The target was an Immunity protein 40 domain-containing protein from Rhizobium smilacinae, possibly a single domain of it.

Target sequence: MMRQRLLRDSKMIIAWSAEIDAILSIGRPLFPEHRNWALSRPEALSALAELRKRGIGVLGGDLLVFQSGRFEHTYDNWHCDPVEHERNDVFVNRSINAAIGYVEAYPEGESPPFFVIVPLRTPCA

The binder was a 66-residue minibinder, with this starting sequence: SEREEAIRLLREYLEENGLAAYFSDEEVEKIVDKQIENFRKSPERSYHFALGIPLDPLREFLRRLR

In silico complex, binder last:
């Protein structure tokens, strides 16, 4: 059996909008070619506040620590999926509240945590 | 094994999406090991992203093994 018709024929790109890029780029870039950013705790909270103001929800994110001149995976993450028939404004508030809660509660370790936020790309047509 | 198949799947996924250069072999193995551990505790605990990259194919693979 063909494995699911090739896991997606196109190159997978982390491609946000210009609006989202402007919000998240206060952080440190992770992929020069694939645009994404690692945000300190204050930067993440600031970005989440801006995303809320713009009506942009958050599907989740993951955690890195900065050690020895590079970011390292912690393999911790959170997620928040829209539910069927949920209005976008309801999802925005629910998902941003969840993200803020996760970011605020994440413990300080020996190395400071950095957050990678995954916004809902398109607030749909 | 389940683990080896998951590692192969994740590597293929990363290569097909032009992301292989950003993940060492060790990181791929740790992503898989952590995902299997989380999934075993509860499917809701499987994590969805690594460096903001969706792990849907790996999550679906593990779900099918139940």
């Amino acid at each position: 059996m063909m494995r699911q018709r090739l896991l997606r024929d196109s190159k997978m790109i982390i491609a946000w909008s210009a609006e989202i890029d402007a919000i998240l780029s206060i952080g440190r870039p992770l992929f020069p070619e694939h645009r994404n950013w690692a945000l300190s705790r204050p930067e993440a909270l600031s970005a989440l506040a801006e995303l809320r103001k713009r009506g942009i929800g958050v599907l989740g994110g993951d955690l890195l620590v900065f050690q020895s001149g590079r970011f390292e995976h912690t393999y911790d993450n959170w997620h928040c999926d829209p539910v069927e028939h949920e209005r976008n404004d309801v999802f925005v508030n629910r998902s941003i509240n969840a993200a803020i809660g996760y970011v605020e509660a994440y413990p300080e370790g020996e190395s400071p945590p950095f957050f990678v936020i995954v916004p809902l790309r398109t607030p749909c047509a | 094994s389940e683990r080896e198949e998951a590692i192969r799947l994740l590597r293929e996924y990363l290569e097909e999406n032009g992301l292989a250069a950003y993940f060492s072999d060790e990181e791929v193995e740790k992503i898989v090991d952590k995902q299997i551990e989380n999934f075993r505790k509860s499917p809701e605990r499987s994590y969805h992203f690594a460096l903001g990259i969706p792990l849907d194919p790996l999550r679906e693979f593990l779900r099918r093994l139940r």

The site on the target combined strands, including L59 to D62, H73, N77 and V118, with loops bearing I14, F31, N36 and Y75. The binder met it mainly through its second helix and the loops around positions 22 and 50.

All structures and outcomes here were computed, with no laboratory measurement behind them. Each mutant was compared with the parent sequence, the best design up to that point, and replaced it only if it ranked higher.

## Mutant 1: H48I/F49P

H48I/F49P gave no predicted change in affinity. Binder H48 had formed a backbone hydrogen bond to target N77 and leaned on target H79, while F49 had covered target L59, G60 and V118. In a shifted pose, I48 only grazed target D62, P49 rested on target N77, and binder R45 engaged target N77 and H79. The rearrangement may have offset the lost ring.

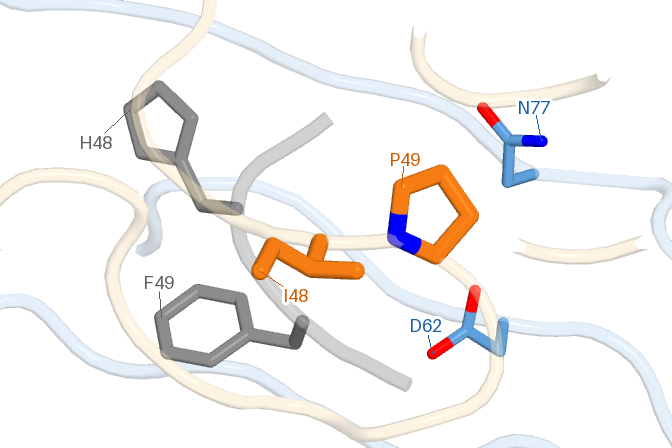
H48I/F49P near target D62 and N77, with the old binder laid onto the new pose, old side chains gray, new ones orange and target residues blue. In every panel, a dashed line is a polar contact in that particular model; the text counts only contacts that most of the models share.

## Mutant 2: Y22R/K30L

Predicted binding strength for Y22R/K30L was lower than for the parent sequence. Binder Y22 had lain against target F31 and H34 and hydrogen-bonded to target E33, and K30 had rested on target Y75. The mutant could not be placed reliably, leaving either mutation a possible cause.

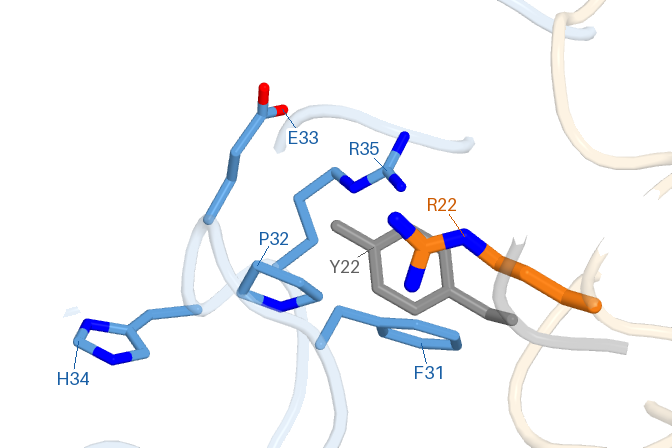
Y22R beside target F31, P32, E33, H34 and R35.

## Mutant 3: A50G/G52D

With A50G/G52D, the complex was predicted to be less stable, and its geometry was uncertain. Binder A50 had made little contact, but the backbone of G52 had hydrogen-bonded to target D62. An aspartate there might repel that acid, and the added glycine might loosen the loop.

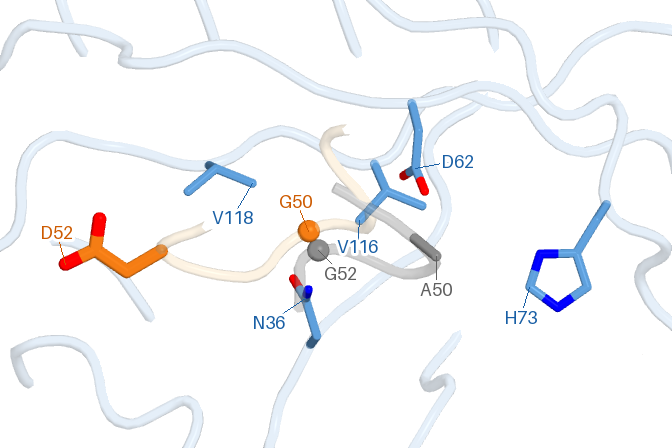
A50G/G52D laid onto the earlier pose, with target N36, D62, H73, V116 and V118.

## Mutant 4: L51P

For L51P, computed affinity declined sharply, and no dependable pose emerged. Binder L51 had nestled among target L30, F31, L64 and H73, with backbone hydrogen bonds to target N36 and D62. Proline lacks an amide hydrogen and restricts the backbone, so it probably disrupted this pairing.

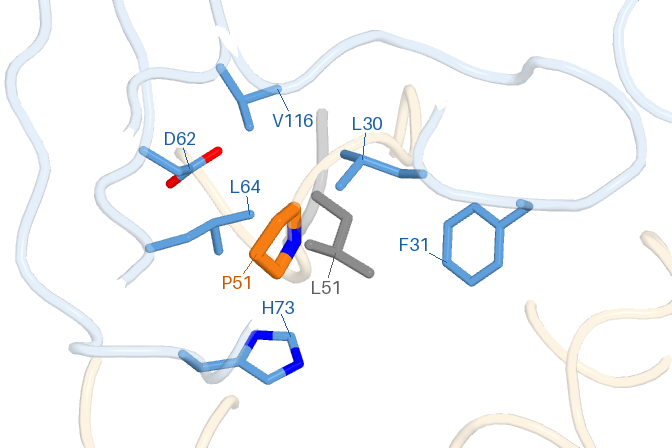
L51P among target L30, F31, D62, L64, H73 and V116.

## Mutant 5: F49Y/G52L

F49Y/G52L was predicted to make the binder less potent, with no clear docking arrangement. Tyrosine added a hydroxyl to a ring that had faced nonpolar target L59 and V118, and leucine added bulk where the binder backbone met target D62. Either could have spoiled the fit.

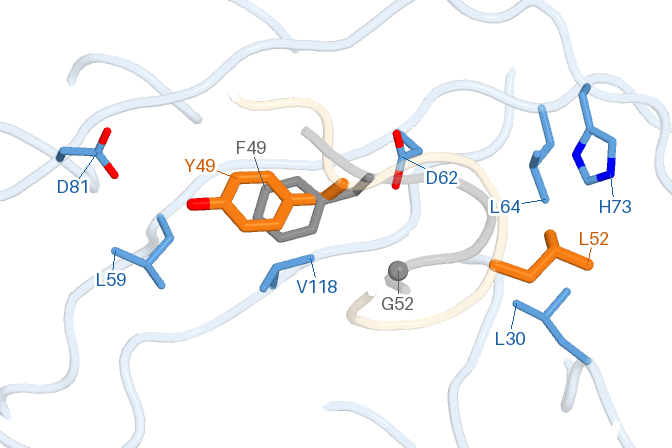
F49Y/G52L with target L30, L59, D62, L64, H73, D81 and V118.

## Mutant 6: N38D

With N38D, predicted recognition of the target improved. Binder N38, in the second helix, had no steady partner, whereas D38 hydrogen-bonded to target N77, plausibly because a carboxylate is a stronger acceptor than an amide. The backbone of binder S46 also reached target D81, although binder E27 lost its salt bridge to target R70. This mutant became the parent sequence.

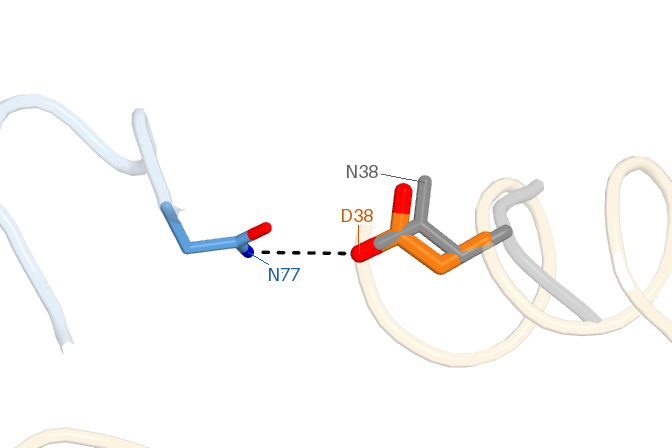
N38D and target N77, with the old binder laid onto the new pose.

## Mutant 7: E16I/Y22R

E16I/Y22R left predicted affinity about the same and was not kept. Binder I16 touched target L7, where E16 had lacked a stable contact. R22 preserved the tyrosine's contact with target F31 and exchanged that with P32 for a salt bridge to target E33. Arginine was thus tolerable here, casting some suspicion on K30L in mutant 2, though the backgrounds differed.

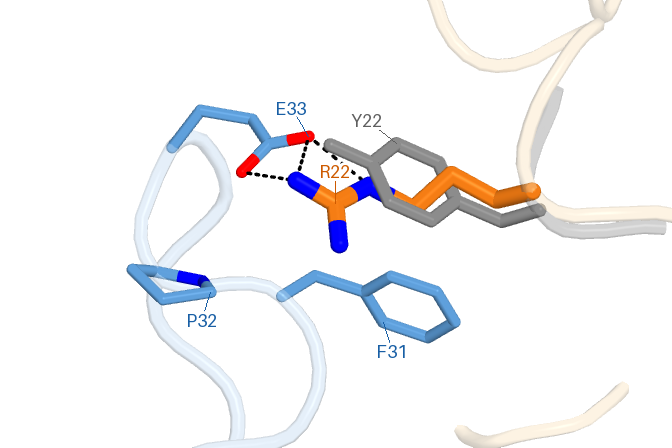
Y22R beside target F31, P32 and E33.

## Mutant 8: F49L/G52Q

Modelled binding for F49L/G52Q was far weaker than for the parent sequence, and the mutant found no convincing position. Binder F49 had lain across target L59 to D62 and V118, and G52 had bonded to target D62. Leucine may have covered that strand poorly, or glutamine may have crowded the backbone pairing.

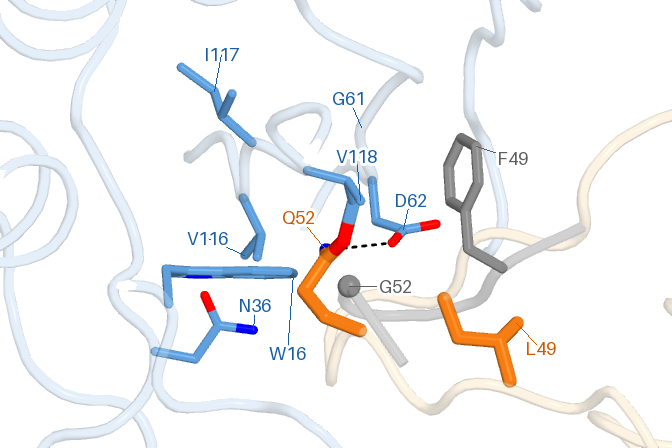
F49L/G52Q with target W16, N36, G61, D62, V116, I117 and V118.

## Mutant 9: R45V/L51G

R45V/L51G lowered the predicted stability of the complex. Binder V45 still touched target H79, as arginine had. G51 retained the backbone bond to target D62 but gave up leucine's contacts with target F31, N36, L64 and H73. The bond from binder D38 to target N77 also disappeared, perhaps reflecting a looser loop.

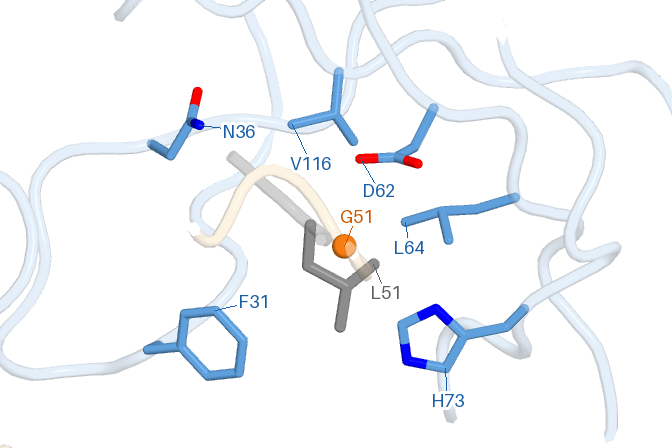
L51G among target F31, N36, D62, L64, H73 and V116.

## Mutant 10: I31T/L51A

For I31T/L51A, computed affinity improved, and both mutations entered the parent sequence. Binder I31 had pressed against target Y75, which T31 only brushed. A51 kept the backbone bond to target D62 while shedding leucine's packing on target F31, L64 and H73. These losses did not explain the gain, but they suggested that the leucine side chain was dispensable.

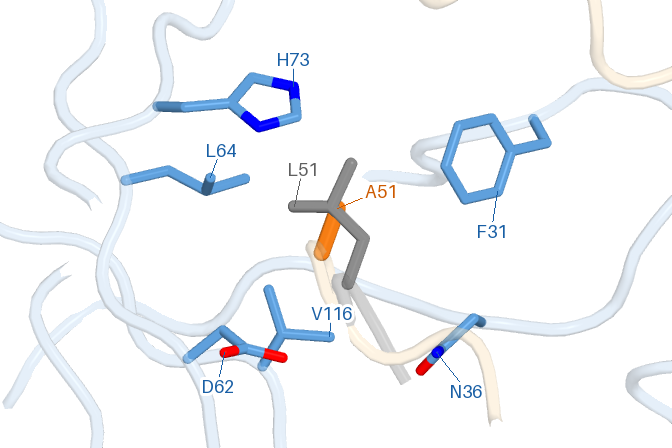
L51A among target F31, N36, D62, L64, H73 and V116.

## Mutant 11: E16K/F49L

E16K/F49L was predicted to render the binder much less potent. Binder position 16 had no lasting contact before or after. L49 reached only target V118, abandoning the stretch from target L59 to D62, and the pose shifted. Loss of the flat ring was the likelier cause, since target G60 and G61 leave an open surface that a ring can cover.

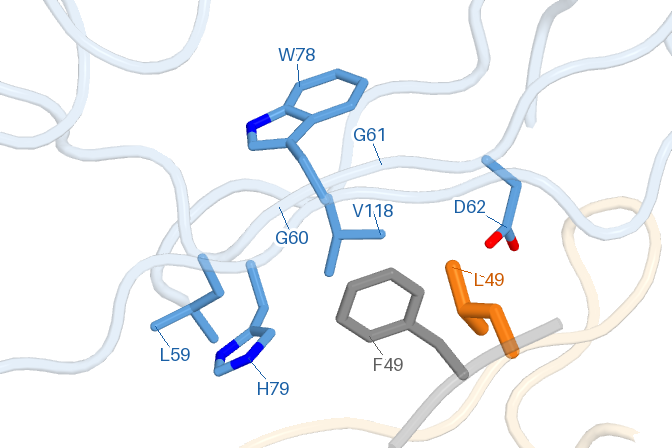
F49L with target L59, G60, G61, D62, W78, H79 and V118.

## Mutant 12: E27A/K34R

With E27A/K34R, modelled recognition deteriorated markedly. Binder position 27 was at the fringe of the interface with either side chain. R34 lay on target Y75, as lysine had, and added a hydrogen bond to its backbone. The contacts offered no explanation for the drop.

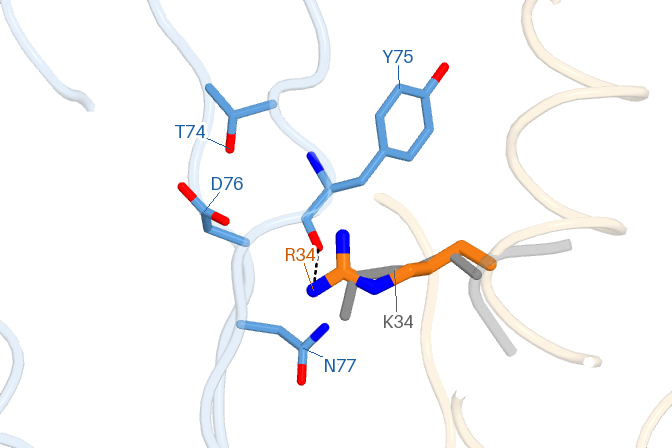
K34R beside target T74, Y75, D76 and N77.

## Mutant 13: F23L/P54L

F23L/P54L brought a large predicted loss of affinity. Binder L23 still met target H73, as F23 had. L54 reached target V118, whereas proline had skimmed target I14, W16 and R121. Losing the aromatic ring or the proline's rigidity may have outweighed the new contact.

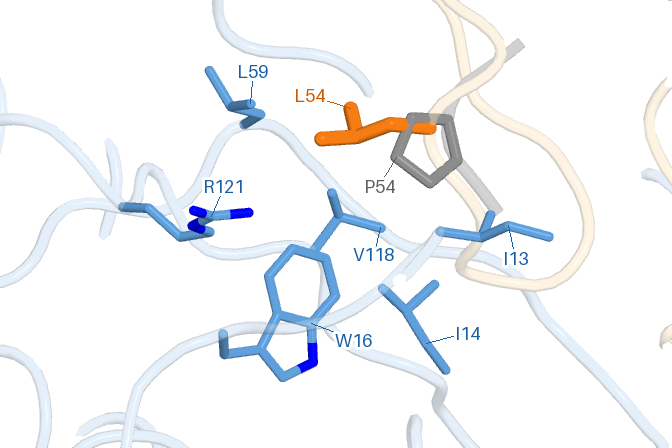
P54L with target I13, I14, W16, L59, V118 and R121.

## Mutant 14: H48P/F61L

Predicted binding for H48P/F61L was stronger, making it the new parent sequence. Neither binder position, 48 in the loop or 61 in the third helix, held a steady target contact before or after. Elsewhere, binder S42 gained a hydrogen bond to target H79 and P54 settled on target W16, while contacts with target I13 and L59 were lost. The effect was presumably indirect, through a stiffer loop or altered packing within the binder.

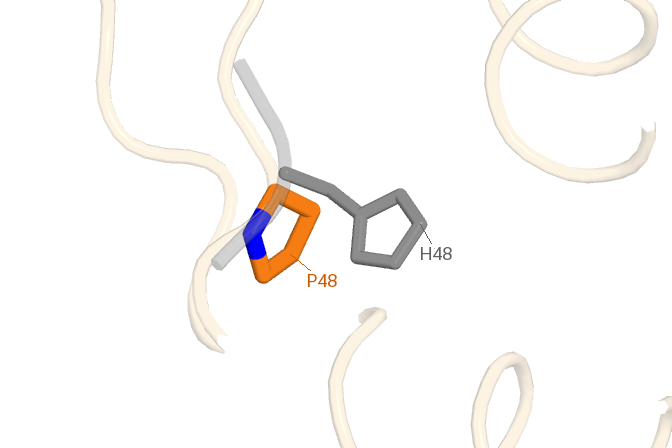
H48P, with no target residue near enough to be drawn.

## Mutant 15: A21L/G52S

A21L/G52S made the modelled complex far less stable. Binder position 21 stayed clear of the target. S52 lost the backbone bonds that glycine had made to target N36 and D62, and the pose moved. Even a small side chain may have been too much here, consistent with the earlier mutants that replaced G52, although each carried another mutation.

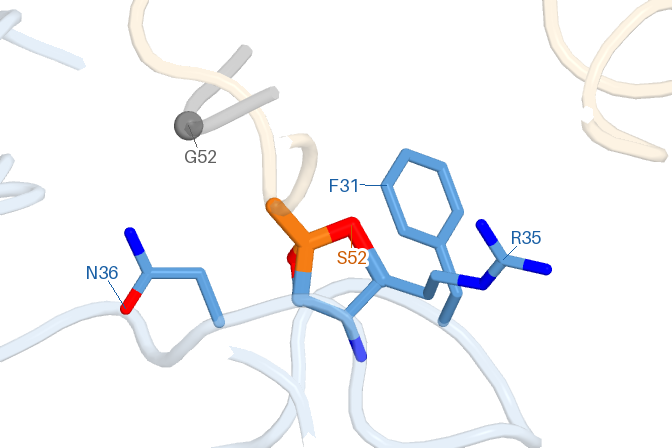
G52S near target F31, R35 and N36, with the old binder laid onto the new pose.

## Mutant 16: E15Y/E16Y

For E15Y/E16Y, predicted affinity fell steeply. In the binder's first helix, position 15 remained without a partner, and position 16 swapped faint contacts with target D9 and M12 for one with target L7. Binder K34 lost a hydrogen bond to the backbone of target Y75, but the contacts did little to account for so large a decline.

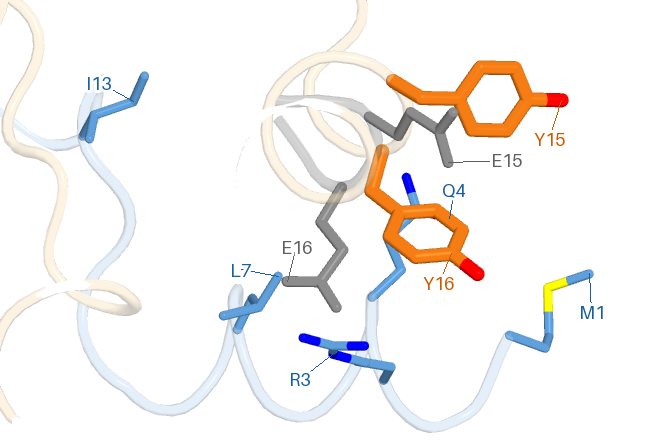
E15Y/E16Y with target M1, R3, Q4, L7 and I13.

## Mutant 17: F49P/A51N

F49P/A51N was expected to leave the binder far less potent. The pose shifted, with P49 on target N77 instead of phenylalanine's site over target G60 to D62 and V118. N51 hydrogen-bonded to target H73 but lost alanine's backbone bond to target D62. F49P had been tolerated in mutant 1, so A51N or the changed background probably contributed.

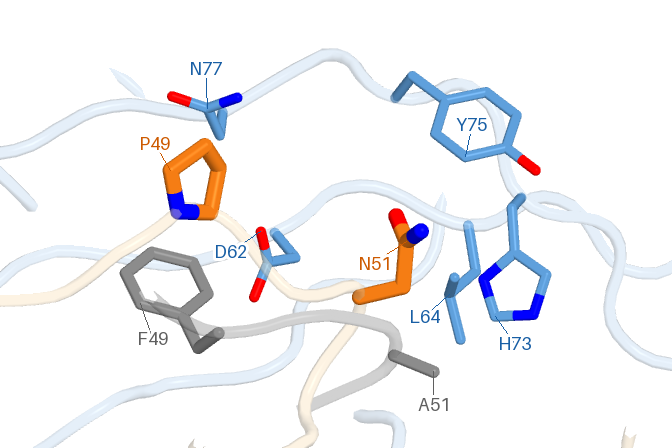
F49P/A51N with target D62, L64, H73, Y75 and N77, the old binder laid onto the new pose.

## Mutant 18: T31I/A51L

With T31I/A51L, predicted recognition was essentially unaltered, so the parent sequence stayed. Binder position 31 only skimmed target Y75 either way. L51 regained contact with target F31, L64 and H73 and kept the bond to target D62. Reversing mutant 10 made little difference, suggesting that its advantage depended on the background.

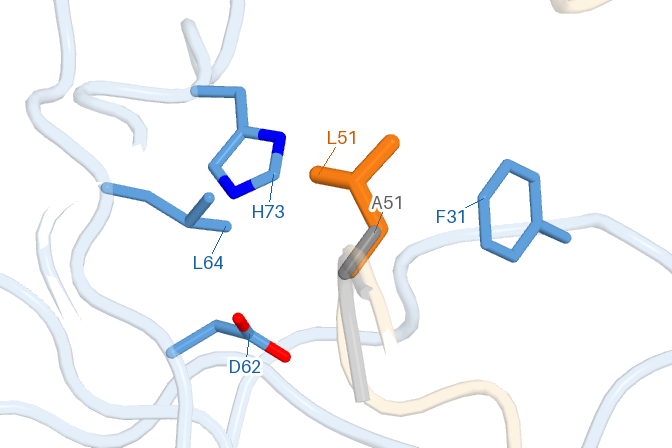
A51L among target F31, D62, L64 and H73.

## Mutant 19: A51G

A51G produced a predicted loss of affinity. G51 kept alanine's backbone bond to target D62, but binder K34, S42 and R45 lost their hydrogen bonds to target Y75, H79 and N77, respectively. Since alanine and leucine both served here, glycine's flexibility may have unsettled the loop.

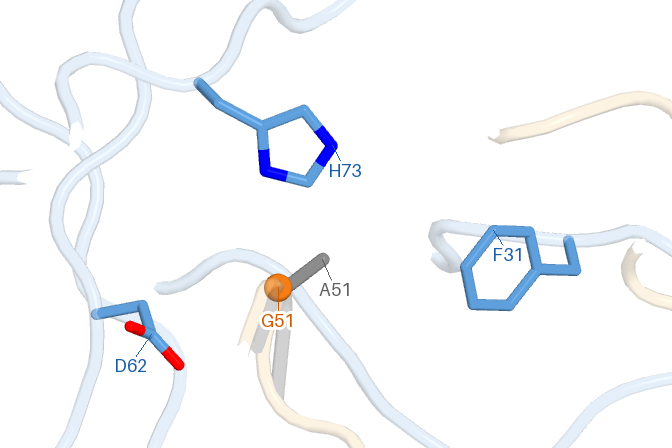
A51G near target F31, D62 and H73.

## The final design

The best design was mutant 14, carrying I31T, N38D, H48P, L51A and F61L. It ranked far above the starting design, and its interface was predicted with confidence.

Final sequence: SEREEAIRLLREYLEENGLAAYFSDEEVEKTVDKQIEDFRKSPERSYPFAAGIPLDPLRELLRRLR

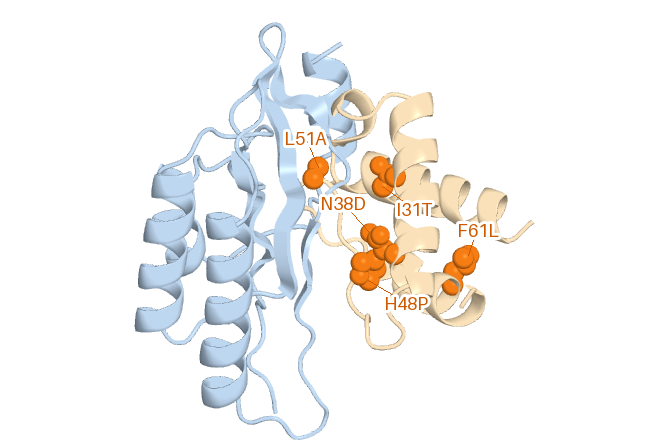
The final complex, with the target pale blue, the binder pale orange and side chains that differ from the start as orange spheres.

## What the target wanted from a binder

The predictions favored a binder loop whose backbone paired with target D62 through positions 51 and 52. Position 52 was best left as glycine. Position 51 accepted alanine or leucine, while proline and glycine each lowered predicted affinity on their own. Phenylalanine suited position 49, lying over target G60 to D62 and V118. Every mutant with leucine or tyrosine there fared worse, always alongside another mutation, and proline was tolerated only once, in a shifted pose.

Around this loop, the predictions favored aspartate at binder position 38 to accept a hydrogen bond from target N77, supported by binder S42 and R45 at target H79 and N77. Binder K30 and K34 lay on target Y75, Y22 and F23 covered target F31, and I53 and P54 met target I14. The proline at 48 and leucine at 61 helped as a pair, without steady contacts of their own.

The main things to avoid were a side chain at binder position 52 and proline or glycine at 51, with caution also warranted over replacing F49 or the pairs E15/E16, E27/K34 and F23/P54. Added contacts did not reliably raise predicted affinity, and preserving the loop's fit against the target strand appeared to matter more.